The binder covers a surface made of an exposed strand, a neighbouring helix and the loops that follow them. This surface belongs to a DUF2922 domain-containing protein from Dialister, and the binder is a minibinder of 77 residues.

Target sequence: MAKKLQLVFKTAANTTSTVSIENAKEDLTLDEAKTAAAKILPVLTTKSGVEVISFEKAVLTTTTQEVLE

Starting binder sequence: SLSVREQMEYYARQAEAEAGGEEEEGEDDFGRHASIYRVFVRLYRRNRHDRRRARRLLRIFRRVLRIVKGEDPFSDQ

Co-folded model of the target and the binder:
Amino acid sequence: MAKKLQLVFKTAANTTSTVSIENAKEDLTLDEAKTAAAKILPVLTTKSGVEVISFEKAVLTTTTQEVLE
Amino acid sequence: SLSVREQMEYYARQAEAEAGGEEEEGEDDFGRHASIYRVFVRLYRRNRHDRRRARRLLRIFRRVLRIVKGEDPFSDQ
């Protein structure tokens, strides 16, 4: 199964910006996602250089495939 | 352990591999192609002349990948 973590942040320009991490580990917890977001938040700026002010949510997407025989 | 230069080359390769299509500017300044590798390379480039800040970015990024992926890409093997 493939897992994708998206960390959604609010910027100083009052927009939302998302950082994506592919191939998250299978047993990733919400607490671990919050910890990761808390670590990057103080140093994060957008492509245009706007400061990021808060972490909004984590989204974990799991993709599964089944072979039908 | 890997030097700072080697770590940055790894991150740049990962960002380049994920940049197959053009990134579009929009309301979300990270865009839908804002992988963590692309974000980190940009942050490092903006801070590369501040040695303390650049080293802090490298530590933060390695720790984040360890938390999310369960492995350190630069762990001594």
């Amino acid at each position: 199964m493939a897992k994708k973590l998206q960390l959604v942040f609010k910027t100083a320009a009052n927009t939302t910006s998302t950082v994506s991490i592919e191939n998250a580990k299978e047993d990733l917890t919400l607490d671990e996602a919050k910890t990761a977001a808390a670590k990057i938040l103080p140093v994060l700026t957008t492509k245009s250089g706007v400061e990021v002010i808060s972490f909004e949510k984590a989204v974990l997407t799991t993709t599964t495939q089944e072979v039908l025989e | 352990s890997l030097s700072v230069r080697e770590q940055m080359e790894y991150y740049a390769r990962q960002a380049e591999a994920e940049a197959g299509g053009e990134e579009e500017e929009g309301e979300d300044d990270f865009g839908r192609h804002a992988s963590i590798y692309r974000v980190f390379v940009r942050l490092y480039r903006r801070n590369r002349h501040d040695r303390r800040r650049a080293r802090r970015l490298l530590r933060i990024f390695r720790r984040v990948l360890r938390i999310v992926k369960g492995e350190d890409p630069f762990s001594d093997q």

All structures and binding effects here are computed estimates, which only experiment could confirm. Each candidate is compared with the baseline, the best design so far, and every swap is made in the binder.

## Candidate 1

Should valine 39 to tryptophan, leucine 57 to tyrosine and isoleucine 60 to tryptophan be adopted, the target is predicted to be held more weakly. Binder Trp39 reaches target Val43 and Leu44, while Tyr57 and Trp60 keep their predecessors' packing. However, binder Arg46 loses its hydrogen bonds to the backbone of target Thr46 and Lys47. The bulky rings may shift the fit, and the starting design remains the baseline.

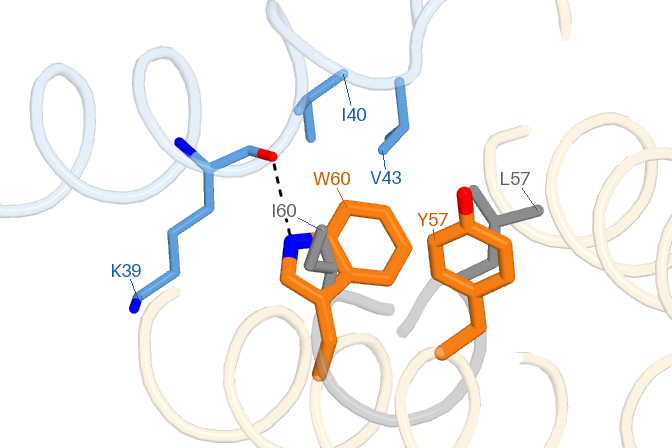
Isoleucine 60 to tryptophan and leucine 57 to tyrosine beside target Lys39, Ile40 and Val43, with old side chains gray, new ones orange and target residues blue. Here and below, any dashes link polar atoms that lie close in one sampled model; the discussion ignores those that don't recur across predictions.

## Candidate 2

The computed effect of aspartate 29 to tryptophan, leucine 43 to isoleucine and valine 64 to arginine is a large reduction in binding. No reliable complex emerges. In the baseline, binder Asp29 hydrogen-bonds to target Thr46 and Ser48, Leu43 rests on Leu44 and Thr45, and Val64 on Ala36 and Ile40. A charge in that last, nonpolar site is plausibly costly, although the swaps are not separated.

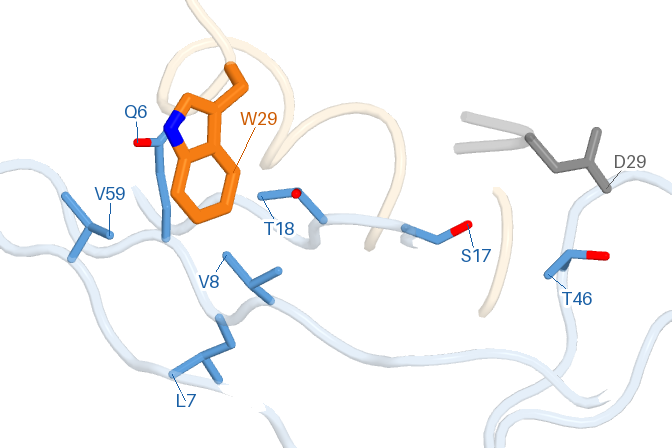
Aspartate 29 to tryptophan, laid onto the earlier pose, with target residues including Ser17, Thr18 and Thr46.

## Candidate 3

With phenylalanine 30 to tyrosine and isoleucine 36 to serine, predicted affinity stays level. Binder Tyr30 only grazes target Thr16. Ser36 gives up the isoleucine's packing on target Val19 but still meets Ile21 and pairs with the backbone of Ser20, suggesting that the main chain matters most here.

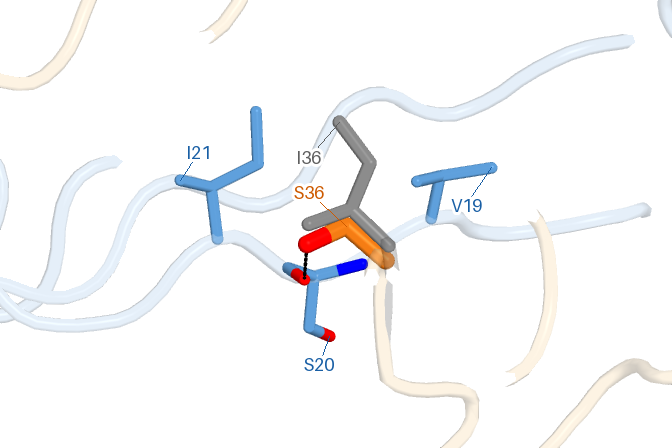
Isoleucine 36 to serine beside target Val19, Ser20 and Ile21.

## Candidate 4

Together, aspartate 28 to alanine, isoleucine 60 to alanine and valine 68 to aspartate greatly weaken predicted binding. The binder cannot be placed with confidence. Its Asp28 is peripheral in the baseline, but Ile60 covers target Lys39, Ile40 and Val43, and Val68 nestles against Leu5, Ile21 and Ala24. Shrinking one hydrophobic anchor and charging the other could each be damaging.

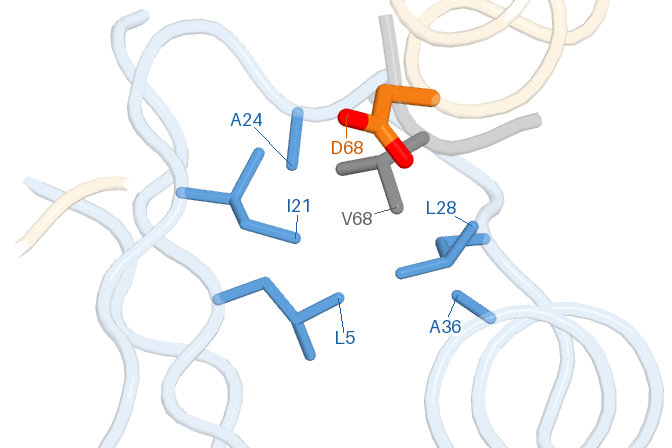
Valine 68 to aspartate among target Leu5, Ile21, Ala24, Leu28 and Ala36.

## Candidate 5

The variant with glutamate 27 to histidine, aspartate 28 to histidine and leucine 57 to tyrosine is predicted to bind about as well as the baseline. Neither histidine finds a stable partner, and binder Tyr57 lies on target Val43 as the leucine does. This tolerance directs suspicion in candidate 1 toward the tryptophans.

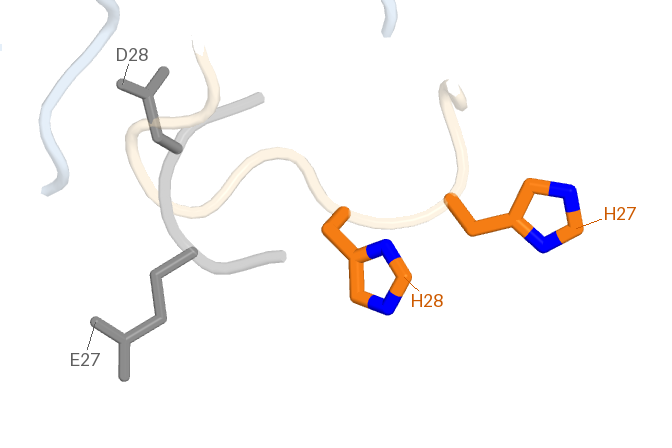
Aspartate 28 to histidine and glutamate 27 to histidine, with the old binder laid onto the new pose and no target residue close enough to draw.

## Candidate 6

Should glutamate 27 to aspartate, arginine 63 to aspartate and lysine 69 to arginine be adopted, the modelled grip is about as tight. Binder Asp63 replaces a like-charge encounter with target Lys39 by a salt bridge, and the backbone of Asp27 bonds to target Lys47. Arg69 leaves target Ile21 but keeps the hydrogen bond to the Glu22 backbone. The new polar contacts bring no net gain, perhaps because water competes for them.

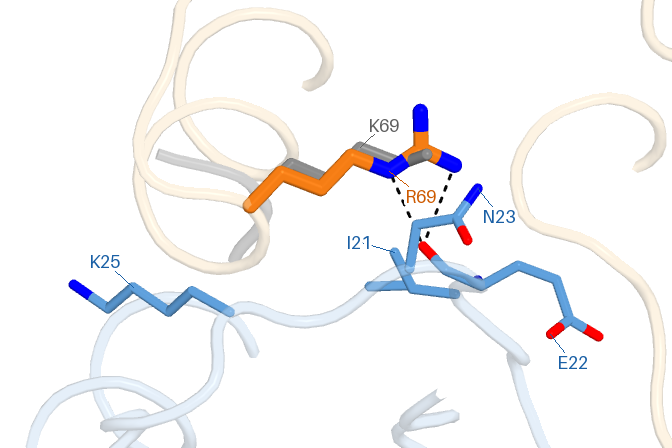
Lysine 69 to arginine near target Ile21, Glu22, Asn23 and Lys25.

## Candidate 7

Judged against the baseline, the computed effect of aspartate 29 to glutamate and valine 64 to methionine is neutral. Binder Glu29 drops the aspartate's contacts with target Thr46, Lys47 and Ser48. Met64 retains target Ala36 and Ile40 and extends to Ile21, so the site appears to accept a longer, flexible hydrophobic chain.

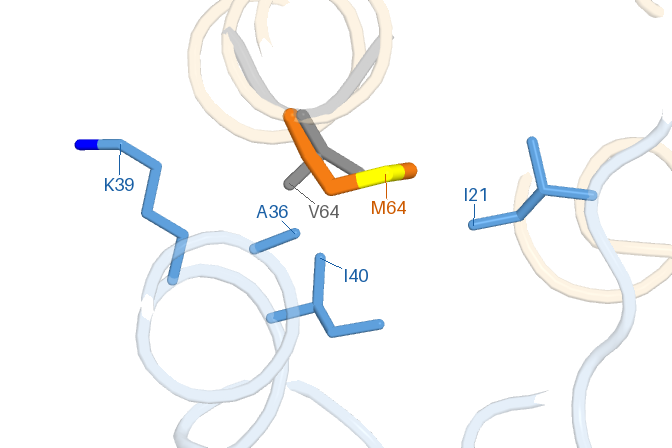
Valine 64 to methionine among target Ile21, Ala36, Lys39 and Ile40.

## Candidate 8

For phenylalanine 30 to asparagine, arginine 46 to aspartate and lysine 69 to arginine, the affinity estimate is essentially flat. Binder position 30 stays unengaged, and Arg69 trades target Ile21 for Asn23. Asp46 loses the arginine's hydrogen bonds to the target loop from Thr45 to Lys47, but binder Arg42 now bonds to the Thr46 backbone and may compensate.

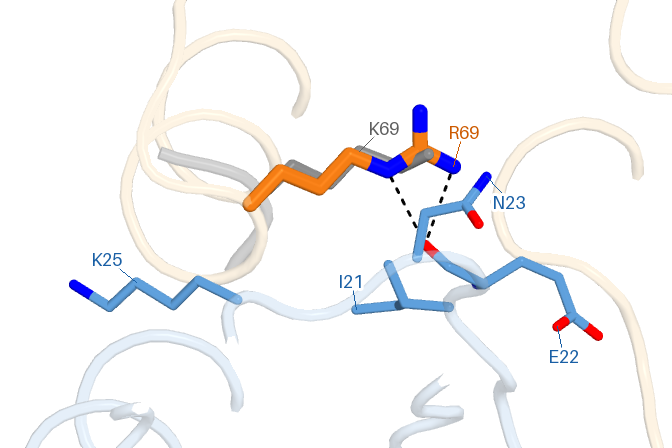
Lysine 69 to arginine beside target Ile21, Glu22, Asn23 and Lys25.

## Candidate 9

Glutamate 23 to methionine, aspartate 28 to glutamine and leucine 57 to asparagine have no appreciable effect on predicted binding. Neither loop swap engages the target. Binder Asn57 merely brushes target Val43, which binder Leu43 now contacts, so close packing from position 57 seems optional.

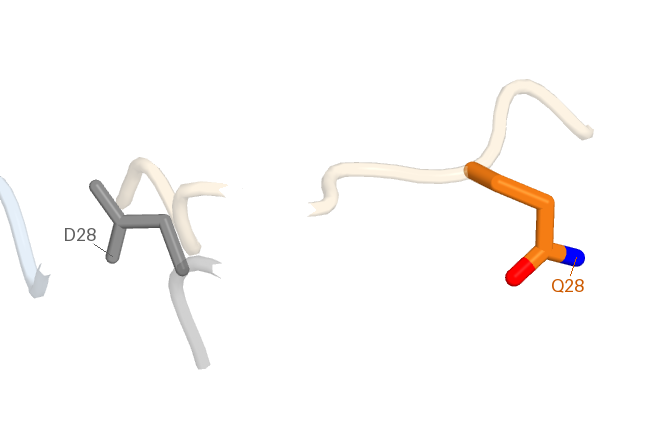
Aspartate 28 to glutamine, with the old binder laid onto the new pose and no target residue within drawing range.

## Candidate 10

The variant carrying alanine 34 to glycine and glycine 70 to serine is expected to bind about equally well. Binder Gly34 preserves the main-chain hydrogen bond to target Ser20, which needs no side chain. Position 70 is only marginally in contact with target Lys25, before and after.

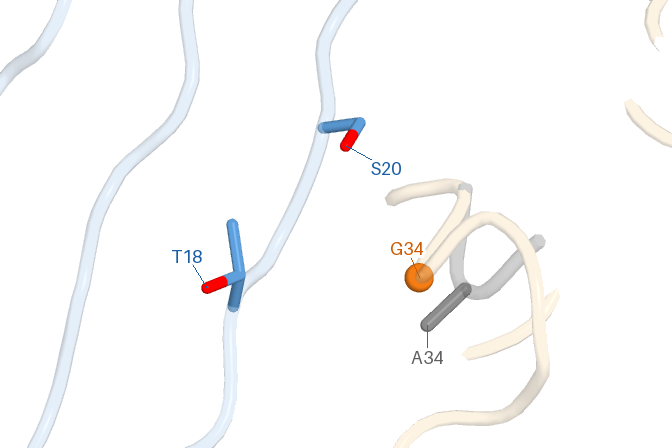
Alanine 34 to glycine beside target Thr18 and Ser20.

## Candidate 11

Should aspartate 29 to glutamate and leucine 57 to valine be adopted, the target is predicted to be held about as tightly. Binder Glu29 again lets go of the target loop, and Val57 falls short of target Val43. Binder Leu43 reaches that valine and Arg32 pairs with the backbone of target Thr18, possibly offsetting the losses.

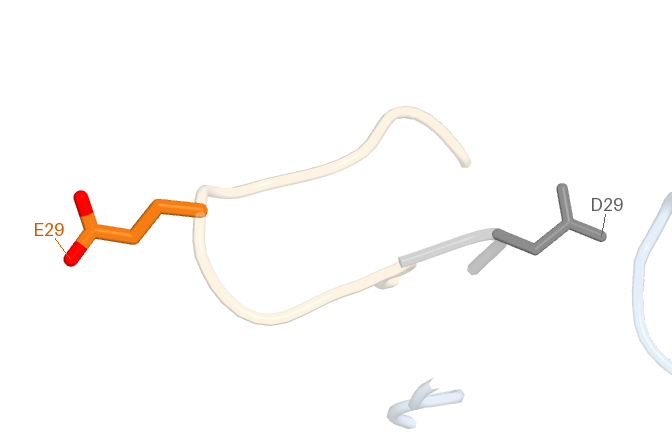
Aspartate 29 to glutamate, with the old binder laid onto the new pose and no target residue near enough to show.

## Candidate 12

The modelled effect of phenylalanine 30 to serine and alanine 34 to serine is neutral. Binder position 30 still has no lasting contact. Ser34 extends the backbone pairing from target Ser20 to Thr18, without an evident benefit.

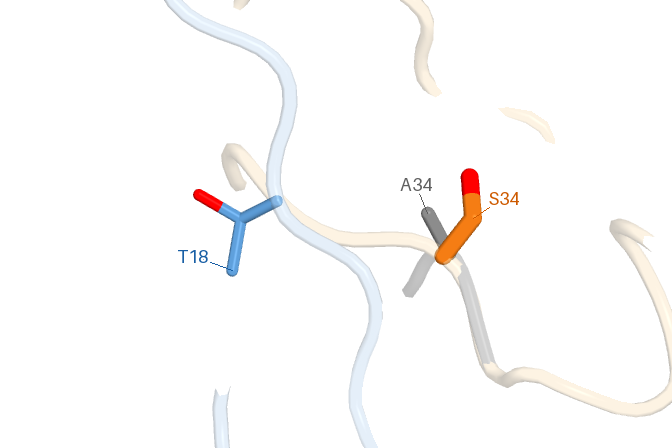
Alanine 34 to serine next to target Thr18.

## Candidate 13

With alanine 34 to glutamine, isoleucine 36 to glutamine and leucine 57 to isoleucine, computed affinity holds steady. Binder Gln34 pairs with the backbone of target Thr18 and Ser20. Gln36 loses target Val19 but keeps Ser20 and Ile21, and Ile57 still covers Val43. Pairing along the strand again seems to accommodate polar side chains.

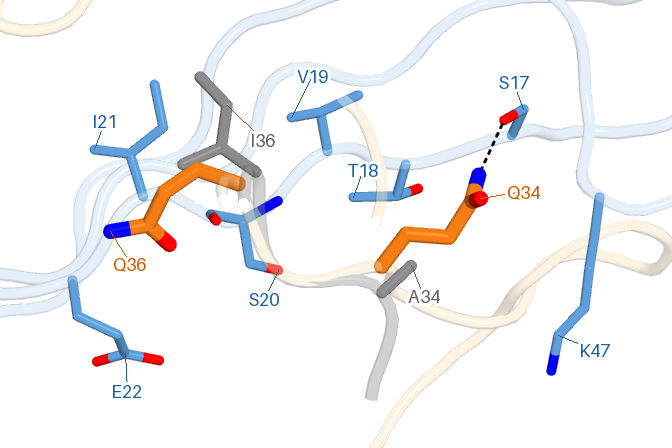
Isoleucine 36 to glutamine and alanine 34 to glutamine along target Ser17 to Glu22, with Lys47 also drawn.

## Candidate 14

Glutamate 27 to lysine, aspartate 28 to leucine and histidine 33 to aspartate together improve predicted binding. Binder His33 has no steady partner, whereas Asp33 forms a salt bridge with target Lys4, hydrogen-bonds to Gln6 and lies against Thr18 and Ser20. Binder Asp29 loses its bonds to target Thr46 and Ser48. Since Lys27 and Leu28 make no stable contact, the acid facing a lysine is the likeliest cause, though it is not tested alone. All three swaps enter the baseline.

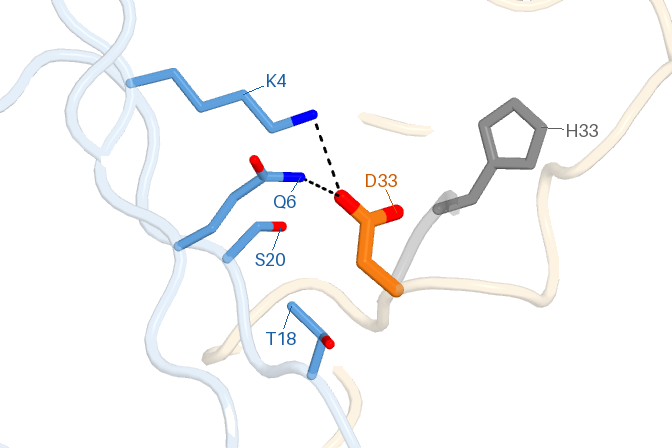
Histidine 33 to aspartate with target Lys4, Gln6, Thr18 and Ser20, the old binder laid onto the new pose.

## Candidate 15

The variant with glutamate 22 to lysine, arginine 46 to tryptophan and isoleucine 60 to serine is predicted to bind worse than the new baseline. Binder position 22 stays clear of the target. Trp46 leans on target Lys47 without the arginine's hydrogen bonds, Arg42 also leaves that loop, and Ser60 scarcely reaches target Lys39 and Val43. As candidate 8 tolerates losing Arg46, the lost packing at position 60 is a reasonable suspect. The baseline stands.

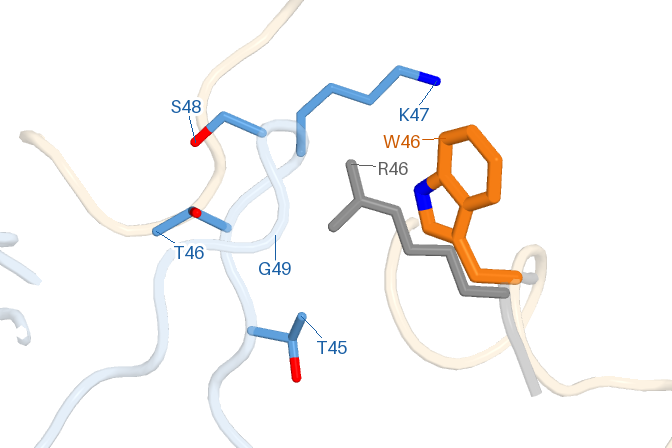
Arginine 46 to tryptophan beside the target loop from Thr45 to Gly49.

## Candidate 16

Should phenylalanine 61 to leucine and serine 75 to alanine be adopted, the target is predicted to be held far more tightly. Neither new residue contacts it steadily, and the outgoing Phe61 only skims target Val43. Elsewhere, binder Phe40 gains packing on target Ile40 and Val43, while binder Val39 and Leu43 lose theirs on Val19 and Leu44. The smaller leucine may let the binder's helices settle differently, but the contacts do not account for so large a gain. Both swaps are carried forward.

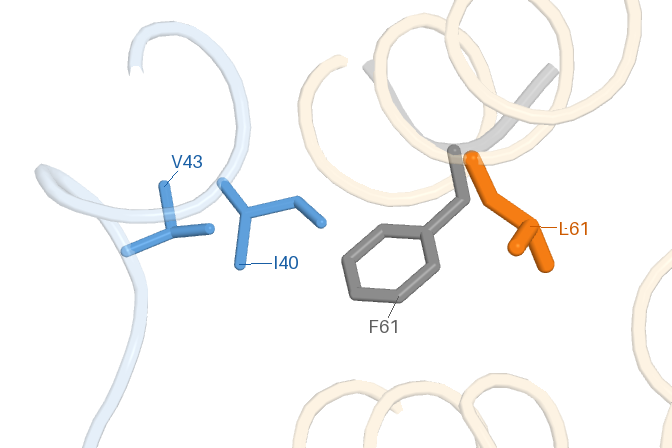
Phenylalanine 61 to leucine near target Ile40 and Val43.

## Candidate 17

Against this baseline, the computed effect of alanine 34 to threonine, isoleucine 36 to glutamine and valine 64 to tryptophan is a large reduction in binding. The prediction yields no trustworthy arrangement. Binder Gln36 and several residues at position 34 are tolerated in earlier candidates, which casts suspicion on Trp64. Its rigid ring may not fit against target Ala36 and Ile40, where valine and methionine do.

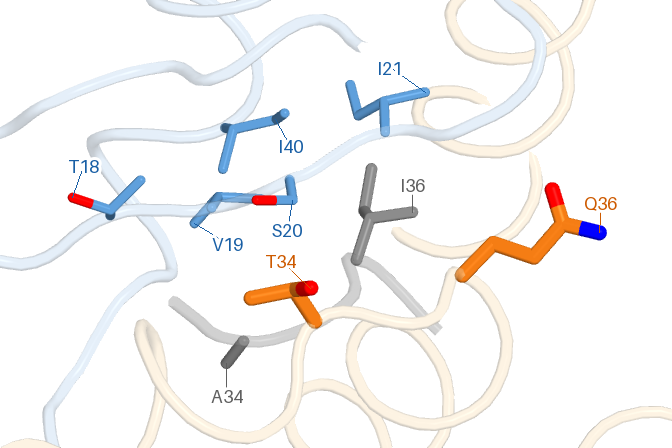
Isoleucine 36 to glutamine and alanine 34 to threonine, with target Thr18 to Ile21 and Ile40.

## Candidate 18

For aspartate 29 to glutamate, arginine 42 to glutamate and isoleucine 67 to leucine, predicted affinity is about unchanged. Binder position 29 is already disengaged, and Glu42 gives up target Lys47, which binder Arg46 now packs against. Leu67 keeps target Glu32 and the backbone bond to Lys25, and exchanges Lys39 for Thr35 and Ala36, remaining a hydrophobic cover for the helix.

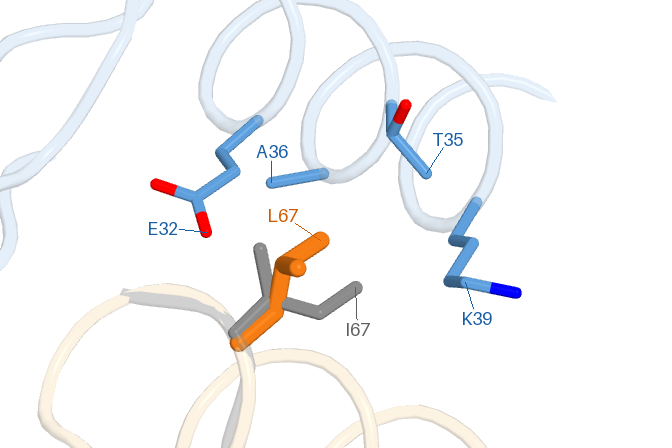
Isoleucine 67 to leucine against target Glu32, Thr35, Ala36 and Lys39.

## Candidate 19

Isoleucine 67 to glutamine and lysine 69 to tyrosine sharply weaken predicted binding. Binder Gln67 hydrogen-bonds to target Lys39 but puts a polar group where isoleucine and leucine both serve. Tyr69 retains target Asn23, yet loses Ile21 and the hydrogen bond to the Glu22 backbone that lysine and arginine both provide. Either change could be responsible, and neither is kept.

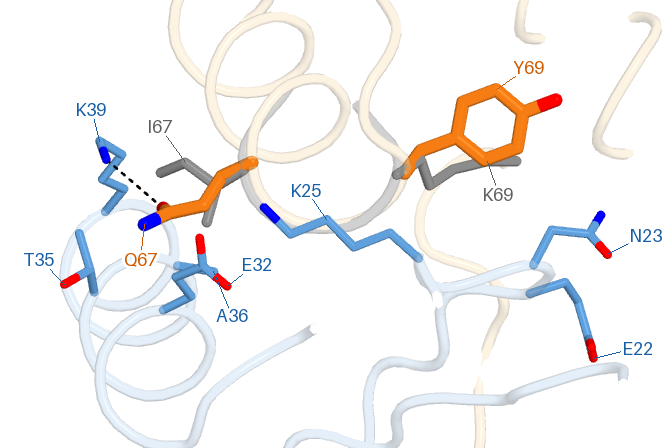
Isoleucine 67 to glutamine and lysine 69 to tyrosine, with target residues including Glu22, Asn23, Glu32 and Lys39.

## What the predictions favor

The best design is candidate 16, whose interface is confidently modelled and whose predicted binding far exceeds that of the start. It carries Lys27, Leu28, Asp33, Leu61 and Ala75.

Final binder sequence: SLSVREQMEYYARQAEAEAGGEEEEGKLDFGRDASIYRVFVRLYRRNRHDRRRARRLLRILRRVLRIVKGEDPFADQ

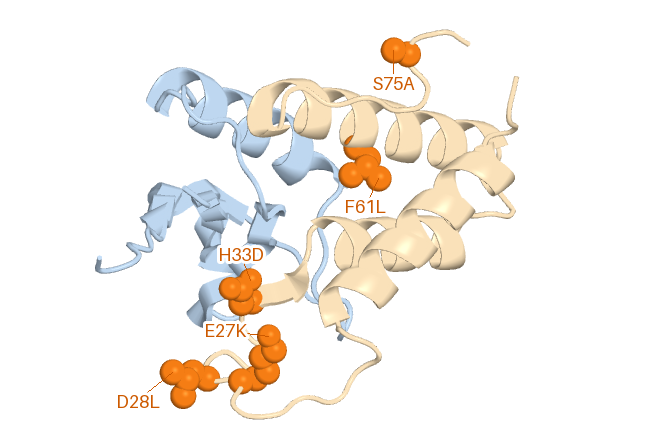
The whole final complex, with the target pale blue, the binder pale orange and the side chains that differ from the start as orange spheres.

Along the target's strand, the predictions favor backbone pairing from binder positions 34 and 36 to Thr18 and Ser20, with some freedom of side chain, and an aspartate at 33 facing target Lys4 and Gln6. Against the target's helix and the adjoining Leu5, Ile21 and Ala24, they favor aliphatic residues at binder positions 60, 64, 67 and 68. Binder Phe40 adds packing on target Ile40 and Val43, in a design with leucine at 61 and alanine at 75. Lysine or arginine suits position 69, where it reaches the backbone of target Glu22. Binder positions 27 to 30, 57 and 63 are comparatively permissive.

The substitutions to avoid, each inferred from candidates with several swaps, are charges at 64 or 68, tryptophan at 60 or 64, small residues at 60, and glutamine at 67 combined with tyrosine at 69.